# Designing a minibinder against a phosphohistidine phosphatase

The target is a phosphohistidine phosphatase from Marinagarivorans, or possibly one domain of it. The binder is a helical miniprotein of 68 residues.

Target sequence: MELFLLRHGHANAYAQSDAQRELSDRGREEVRSTIIAAQAALASLDAVWVSPYLRAQQTWHEASALLQDGNPVVTTDPTIAPDGQVASVITQLERSGASRLLLVTHQPFVGDLLETLCGCESGRYFMGTANLACISLPLVASGLGELQWLKQPNL

Starting binder: MRRAFERFSQAEQQRLVERALRNTGRRRGRDYRAAERRVAEFRRRAASAPDSEAFVELALEVLELLSR

The site lies toward the target's C-terminus. It takes in helical residues between A87 and C118, a loop from G119 to S122, a largely nonpolar loop from P138 to L144, and the strand residues G145 and E146.

All structures and binding effects described here are computed, with none measured in the laboratory. Each design makes substitutions in the incumbent, the best binder so far, and is compared with it.

## Design 1

What happens with L to M at position 16 and N to D at position 23?

Predicted binding is greatly reduced, and the binder cannot be placed reliably. In the incumbent's second helix, L16 rests against target P138 and L144, while N23 hydrogen-bonds to the backbone of target G143. Aspartate lacks asparagine's hydrogen-bond donor and methionine is more flexible than leucine, so either could be responsible.

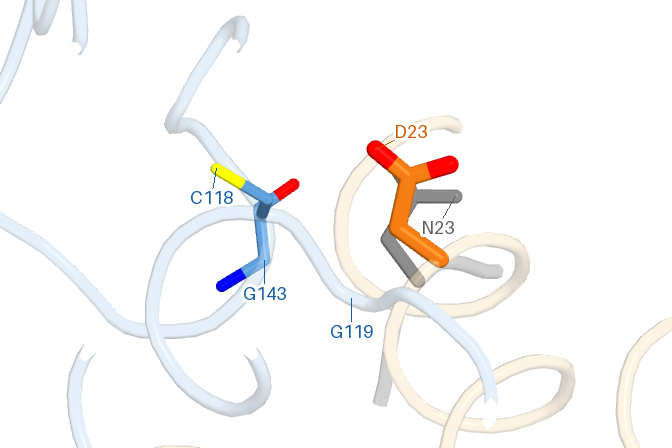
N to D at position 23 beside target C118, G119 and G143, with the old side chain gray, the new one orange and the target's residues blue. These views use one predicted model apiece and draw its polar contacts as dashes; some don't hold up in repeat predictions, and the text doesn't count them.

## Design 2

How does the binder fare with M to V at position 1 and L to S at position 66?

Predicted binding is reduced, with no dependable pose. The incumbent's N-terminal M1 lies against target E94 and L139, and its backbone hydrogen-bonds to E94. Valine may be too short to fill that space. L66, in the fourth helix, only grazes target S142, so serine there might matter more to the binder's fold.

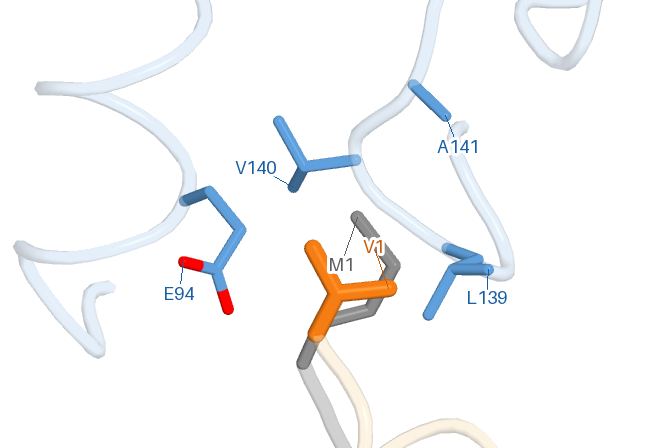
M to V at position 1, with target E94, L139, V140 and A141.

## Design 3

What follows from M to I at position 1 and L to W at position 16?

Predicted binding is sharply reduced, and the pose is uncertain. Both residues stay hydrophobic, so shape is a plausible cause. Isoleucine branches near the backbone beside target L139, and tryptophan is far larger than the leucine that meets target P138 and L144.

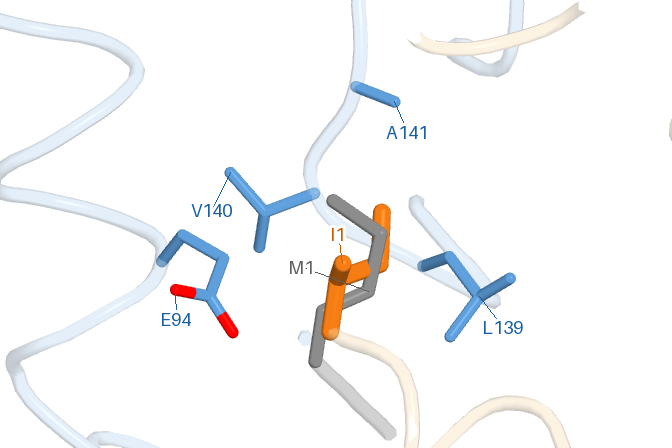
M to I at position 1, with target E94, L139, V140 and A141.

## Design 4

What is the effect of R to Y at position 26 and R to N at position 30?

Predicted binding is essentially unchanged, and the incumbent stays. R26 has no lasting target contact here, and Y26 only brushes target G119. In the nearby binder loop, N30 gives up the contact of R30 with target E121. Meanwhile binder T24 meets target S142 and binder R27 forms a salt bridge with target E115, which may offset the loss.

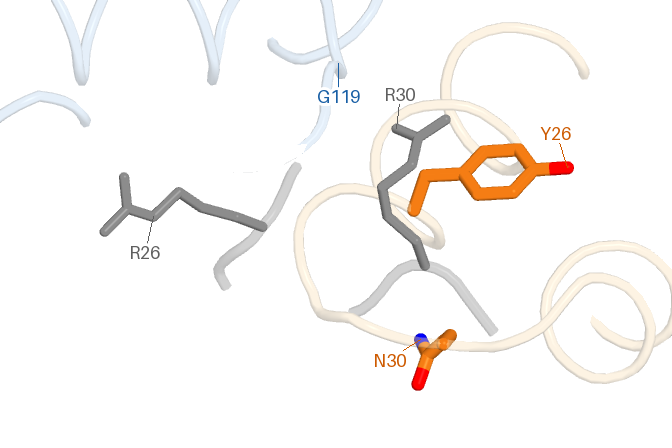
R to Y at position 26 and R to N at position 30, with target G119 and the old binder laid onto the new pose.

## Design 5

What about T to I at position 24 and R to Q at position 28?

Predicted binding is improved, and both substitutions are carried forward. Both lie in the second helix. I24 settles against target S142 and G143, where T24 had no stable contact, while position 28 stays out of the interface.

Neighboring binder residues also engage: N23 meets target G119, R26 hydrogen-bonds to that glycine's backbone, and R27 forms a salt bridge with target E115. The gain may reflect better seating of the whole helix, and neither substitution can take sole credit.

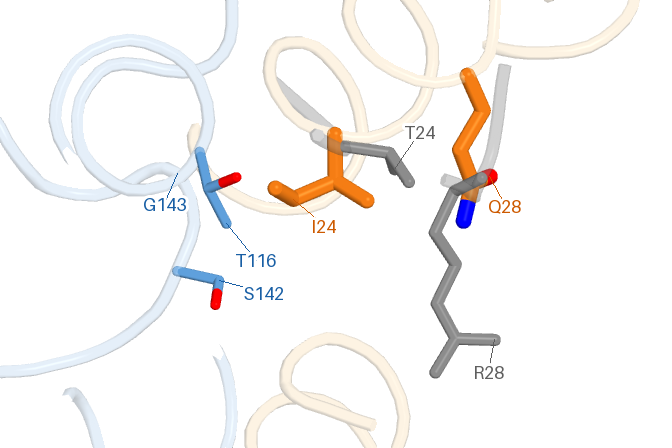
T to I at position 24 and R to Q at position 28, with target T116, S142 and G143.

## Design 6

What do Y to K at position 32 and S to N at position 67 do?

They give improved predicted binding and a new incumbent. Near the end of the fourth helix, S67 only skims target A87 and S142, whereas N67 hydrogen-bonds to both the backbone and side chain of S142. The longer amide, able to donate and accept hydrogen bonds, is a plausible source of the gain. Position 32, in the third helix, engages the target in neither form but could act indirectly.

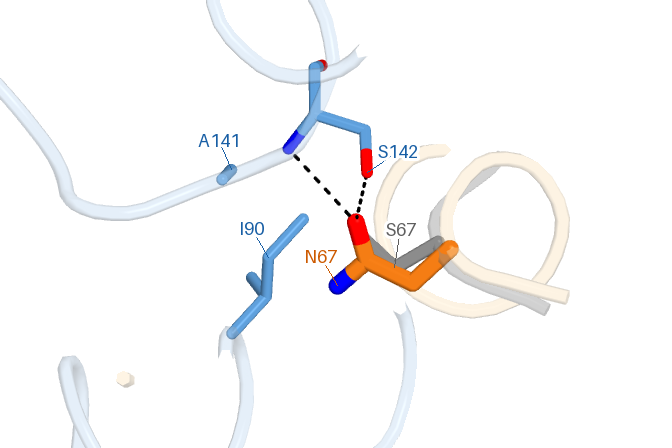
S to N at position 67, with target I90, A141 and S142.

## Design 7

How do I to A at position 24, L to I at position 66 and N to R at position 67 play out?

Predicted binding is greatly reduced. A24 no longer reaches target S142 and G143, and R67 trades the hydrogen bonds with S142 for one with target T91. I66, like the leucine, makes only a glancing contact. Binder N23, R26 and R27 also lose hold of target G119, suggesting a looser grip on both target loops.

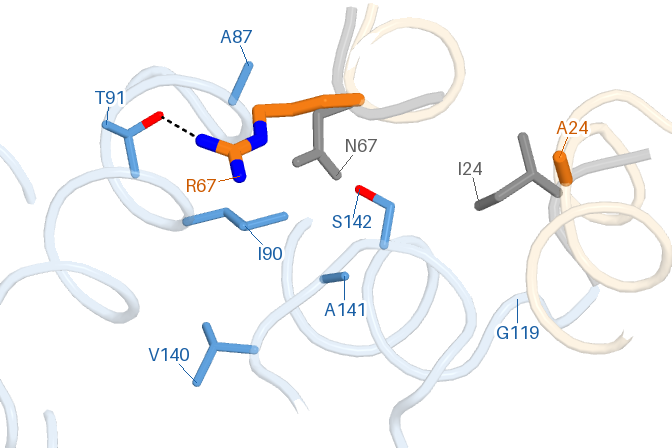
N to R at position 67 and I to A at position 24, with target residues including T91, G119 and S142.

## Design 8

What comes of A to L at position 4 and A to I at position 20?

Predicted binding is much reduced, and no trustworthy pose emerges. A4, in the first helix, only grazes target L139, but A20, in the second, sits directly against target L144. A small side chain probably lets that helix approach closely, and isoleucine may push it away, though L4 could also contribute.

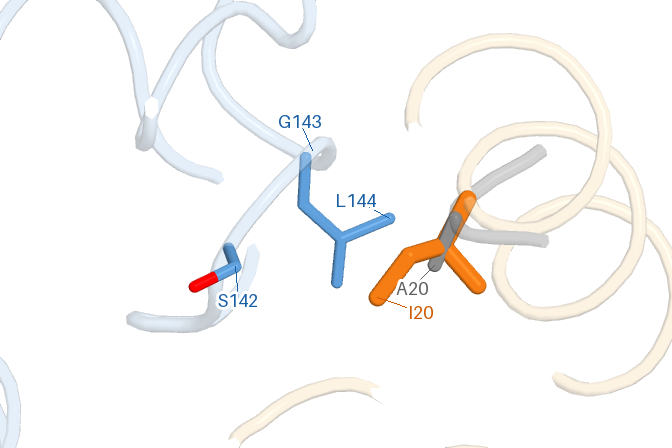
A to I at position 20, with target S142, G143 and L144.

## Design 9

What results from R to N at position 26 and L to Y at position 63?

Predicted binding is heavily reduced. The shorter N26 loses the hydrogen bond to the backbone of target G119. In the fourth helix, L63 lightly touches target L139 and L144, whereas Y63 lies against target A141 and bonds to the backbone of S142.

Binder R27 gains contact with target T116, but binder M1 leaves target E94 and binder A20 leaves target L144. The tyrosine may make its new contacts by shifting the binder off more useful ones.

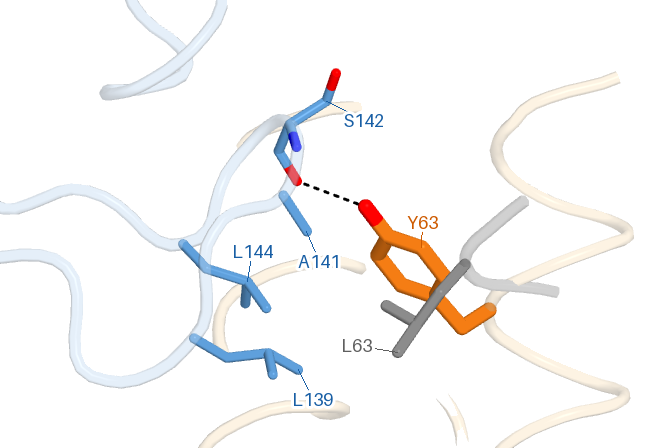
L to Y at position 63, with target L139, A141, S142 and L144.

## Design 10

How does the binder respond to M to Y at position 1, A to N at position 20 and N to V at position 67?

Predicted binding is greatly reduced, leaving the pose unresolved. Tyrosine puts a rigid ring beside target E94 and L139, asparagine brings a larger, polar group to target L144, and valine's side chain cannot hydrogen-bond to target S142. Any of these could explain the result.

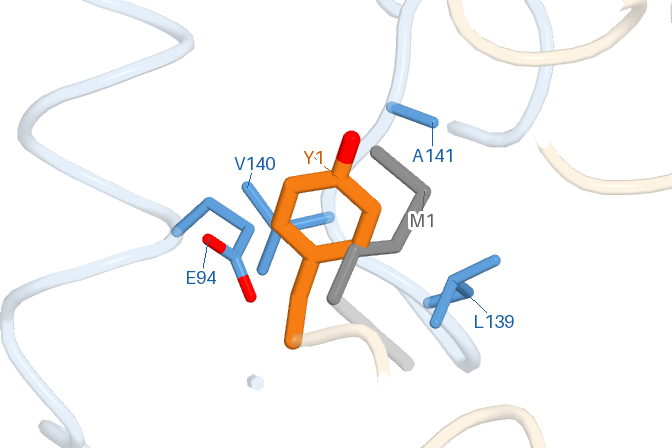
M to Y at position 1, with target E94, L139, V140 and A141 and the variant laid onto the earlier design's pose.

## Design 11

What happens with R to A at position 33 and E to D at position 57?

Predicted binding is improved, and this design becomes the incumbent. The positions lie in the third and fourth helices, and neither holds a target contact before or after. The contacts therefore do not explain the gain.

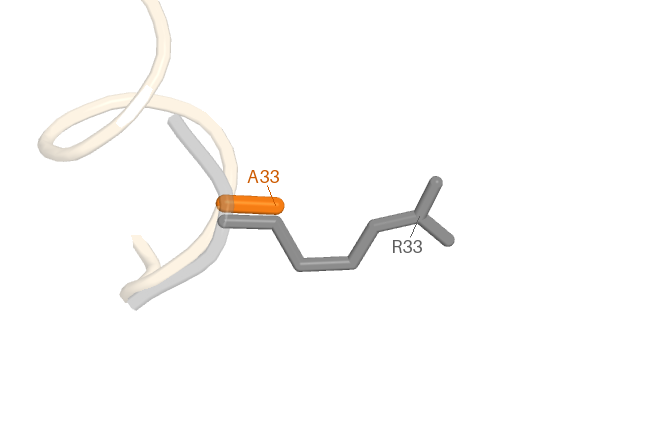
R to A at position 33, with no target residue near enough to draw.

## Design 12

What is the effect of F to L at position 8 and R to M at position 68?

Predicted binding is sharply reduced, without a reliable pose. F8, in the loop after the first helix, lies against target P138. Aromatic rings often stack well on proline, and leucine offers no such flat face. The terminal R68 only brushes target A87, making position 8 the likelier cause, though this is an inference.

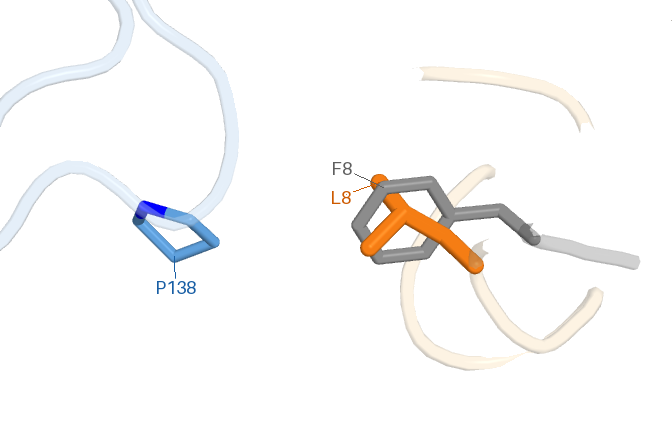
F to L at position 8, with target P138.

## Design 13

What follows from A to L at position 4, I to V at position 24 and R to Q at position 26?

Predicted binding is reduced. L4 makes fuller contact with target L139, but V24 keeps only target S142 and loses G143. Q26 skims target G119, C120 and E121 without arginine's backbone hydrogen bond. New contacts from binder F8, L16 and R27, to target L139, P138 and T116 respectively, apparently fail to compensate.

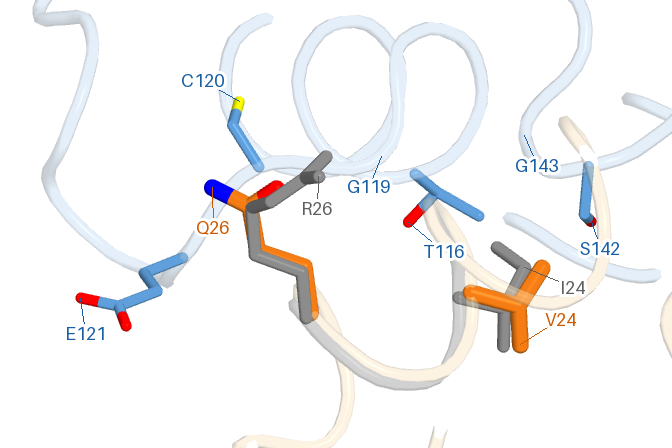
I to V at position 24 and R to Q at position 26, with target residues including G119, S142 and G143.

## Design 14

What about E to R at position 6, G to S at position 25 and D to S at position 31?

Predicted binding is improved, and all three enter the incumbent. They lie in the first helix, the second helix and the following loop, and none engages the target before or after. Replacing glycine might steady the helix, and a more positive binder might suit the site's glutamates, but the contacts offer no explanation.

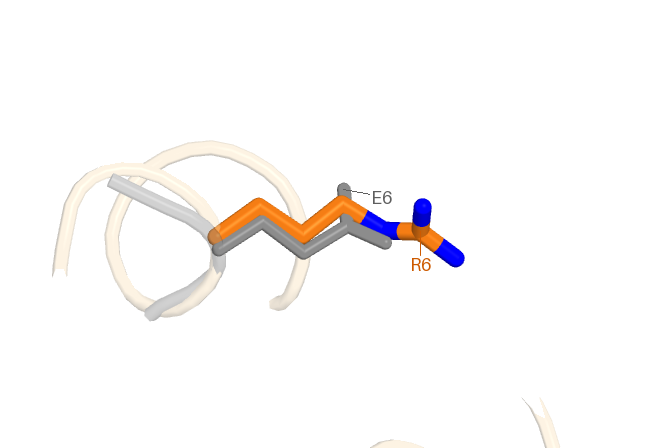
E to R at position 6, with no target residue near enough to draw.

## Design 15

How does the binder fare with M to K at position 1, L to W at position 16 and N to W at position 67?

Predicted binding is greatly reduced. K1 forms a salt bridge with target E94 but loses the backbone hydrogen bond and the contact with target L139. W16 meets target P138 instead of L144, and binder A20 also leaves L144.

In this incumbent, N67 hydrogen-bonds to target S142 and the backbone of A87 while touching I90. W67 instead lies against target A141 and L144 and bonds to the S142 backbone. Binder N23 gains target C118 as binder R27 loses C120. Together, these shifts suggest that the large rings displace the binder.

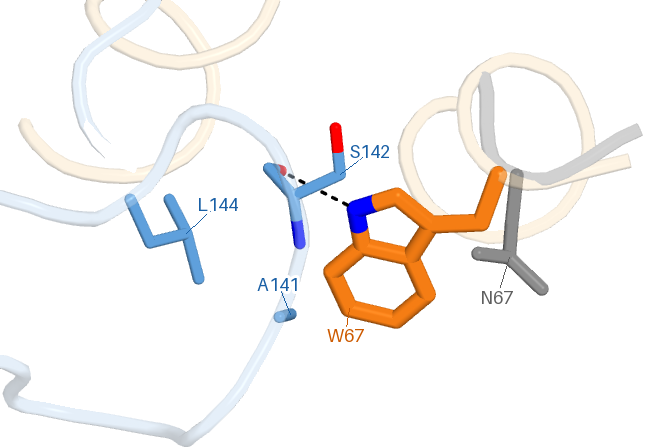
N to W at position 67, with target A141, S142 and L144 and the old binder laid onto the new pose.

## Design 16

What do M to W at position 1 and R to F at position 26 do?

Predicted binding is heavily reduced, and the binder's placement is uncertain. Phenylalanine's side chain cannot hydrogen-bond to the backbone of target G119. Tryptophan may fit poorly against target E94 and L139, consistent with methionine's slim, flexible, nonpolar chain suiting that spot.

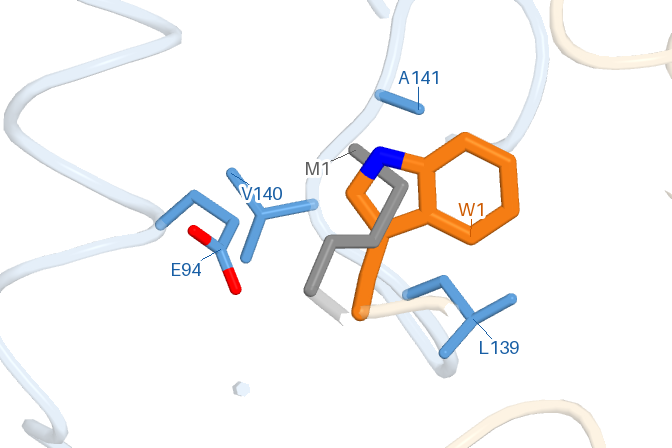
M to W at position 1, with target E94, L139, V140 and A141.

## Design 17

What results from I to T at position 24 and A to E at position 34?

Predicted binding is about unchanged, so the incumbent remains. T24 keeps the contact with target S142 but loses G143, and position 34, in the third helix, stays clear of the target. Isoleucine thus seems dispensable in this setting, unless E34 hides a cost. This also cautions against blaming V24 for the result of design 13.

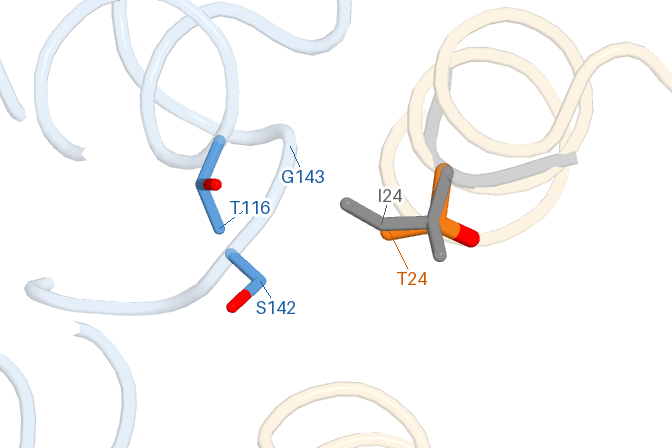
I to T at position 24, with target T116, S142 and G143.

## Design 18

What comes of F to M at position 8 and N to Y at position 67?

Predicted binding is greatly reduced, and no dependable pose is found. Methionine removes the ring that meets target P138. Tyrosine is probably too large to reproduce asparagine's hydrogen bonds with target A87 and S142. The two effects cannot be separated.

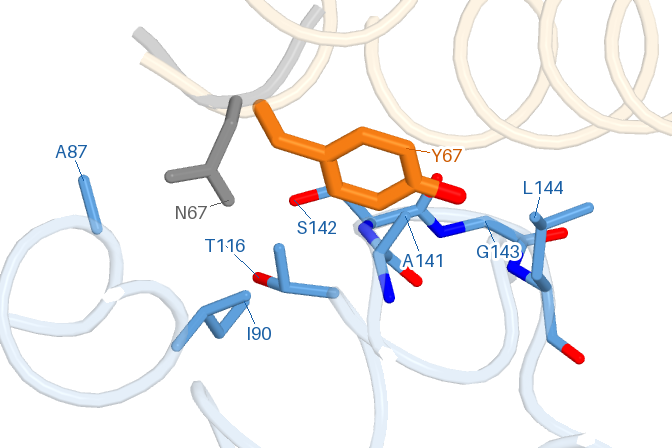
N to Y at position 67, with target residues including A87, I90 and S142 and the variant laid onto the earlier design's pose.

## The resulting binder

The best overall is design 14, which carries R6, I24, S25, Q28, S31, K32, A33, D57 and N67. Its predicted binding is greatly improved over the start, and its interface is modelled with confidence.

Final binder: MRRAFRRFSQAEQQRLVERALRNISRRQGRSKAAAERRVAEFRRRAASAPDSEAFVDLALEVLELLNR

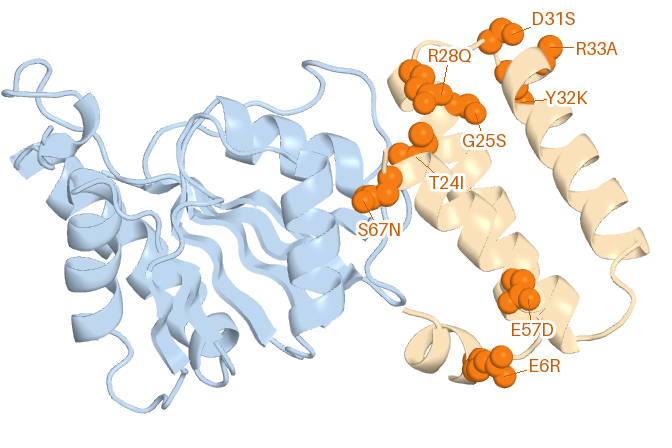
The whole final complex, with the target pale blue, the binder pale orange and side chains that differ from the start as orange spheres.

## What this target wants

The predictions favor close nonpolar contact along the target loop from P138 to L144. The binder supplies flexible M1 at target E94 and L139, aromatic F5 at L139, aromatic F8 at P138, and L16 and small A20 at L144. Binder position 24 meets target S142 and works with isoleucine or threonine.

Around this patch, the predictions favor polar side chains of suitable reach. Binder N23 bonds to the backbone of target G143, and binder N67 bridges target A87 and S142. Among the binder's arginines, R19 pairs with target E146, R26 reaches the backbone of target G119, and R27 pairs with target E115 while bonding to T116, C120 and S122.

The predictions disfavor replacing binder M1, F8 or N67, enlarging A20, placing large rings at positions 16 or 63, and giving up the hydrogen bonds of N23 or R26. Because every design combines substitutions, these preferences are inferred from patterns. Positions away from the interface are also worth varying, since they can improve predicted binding without touching the target.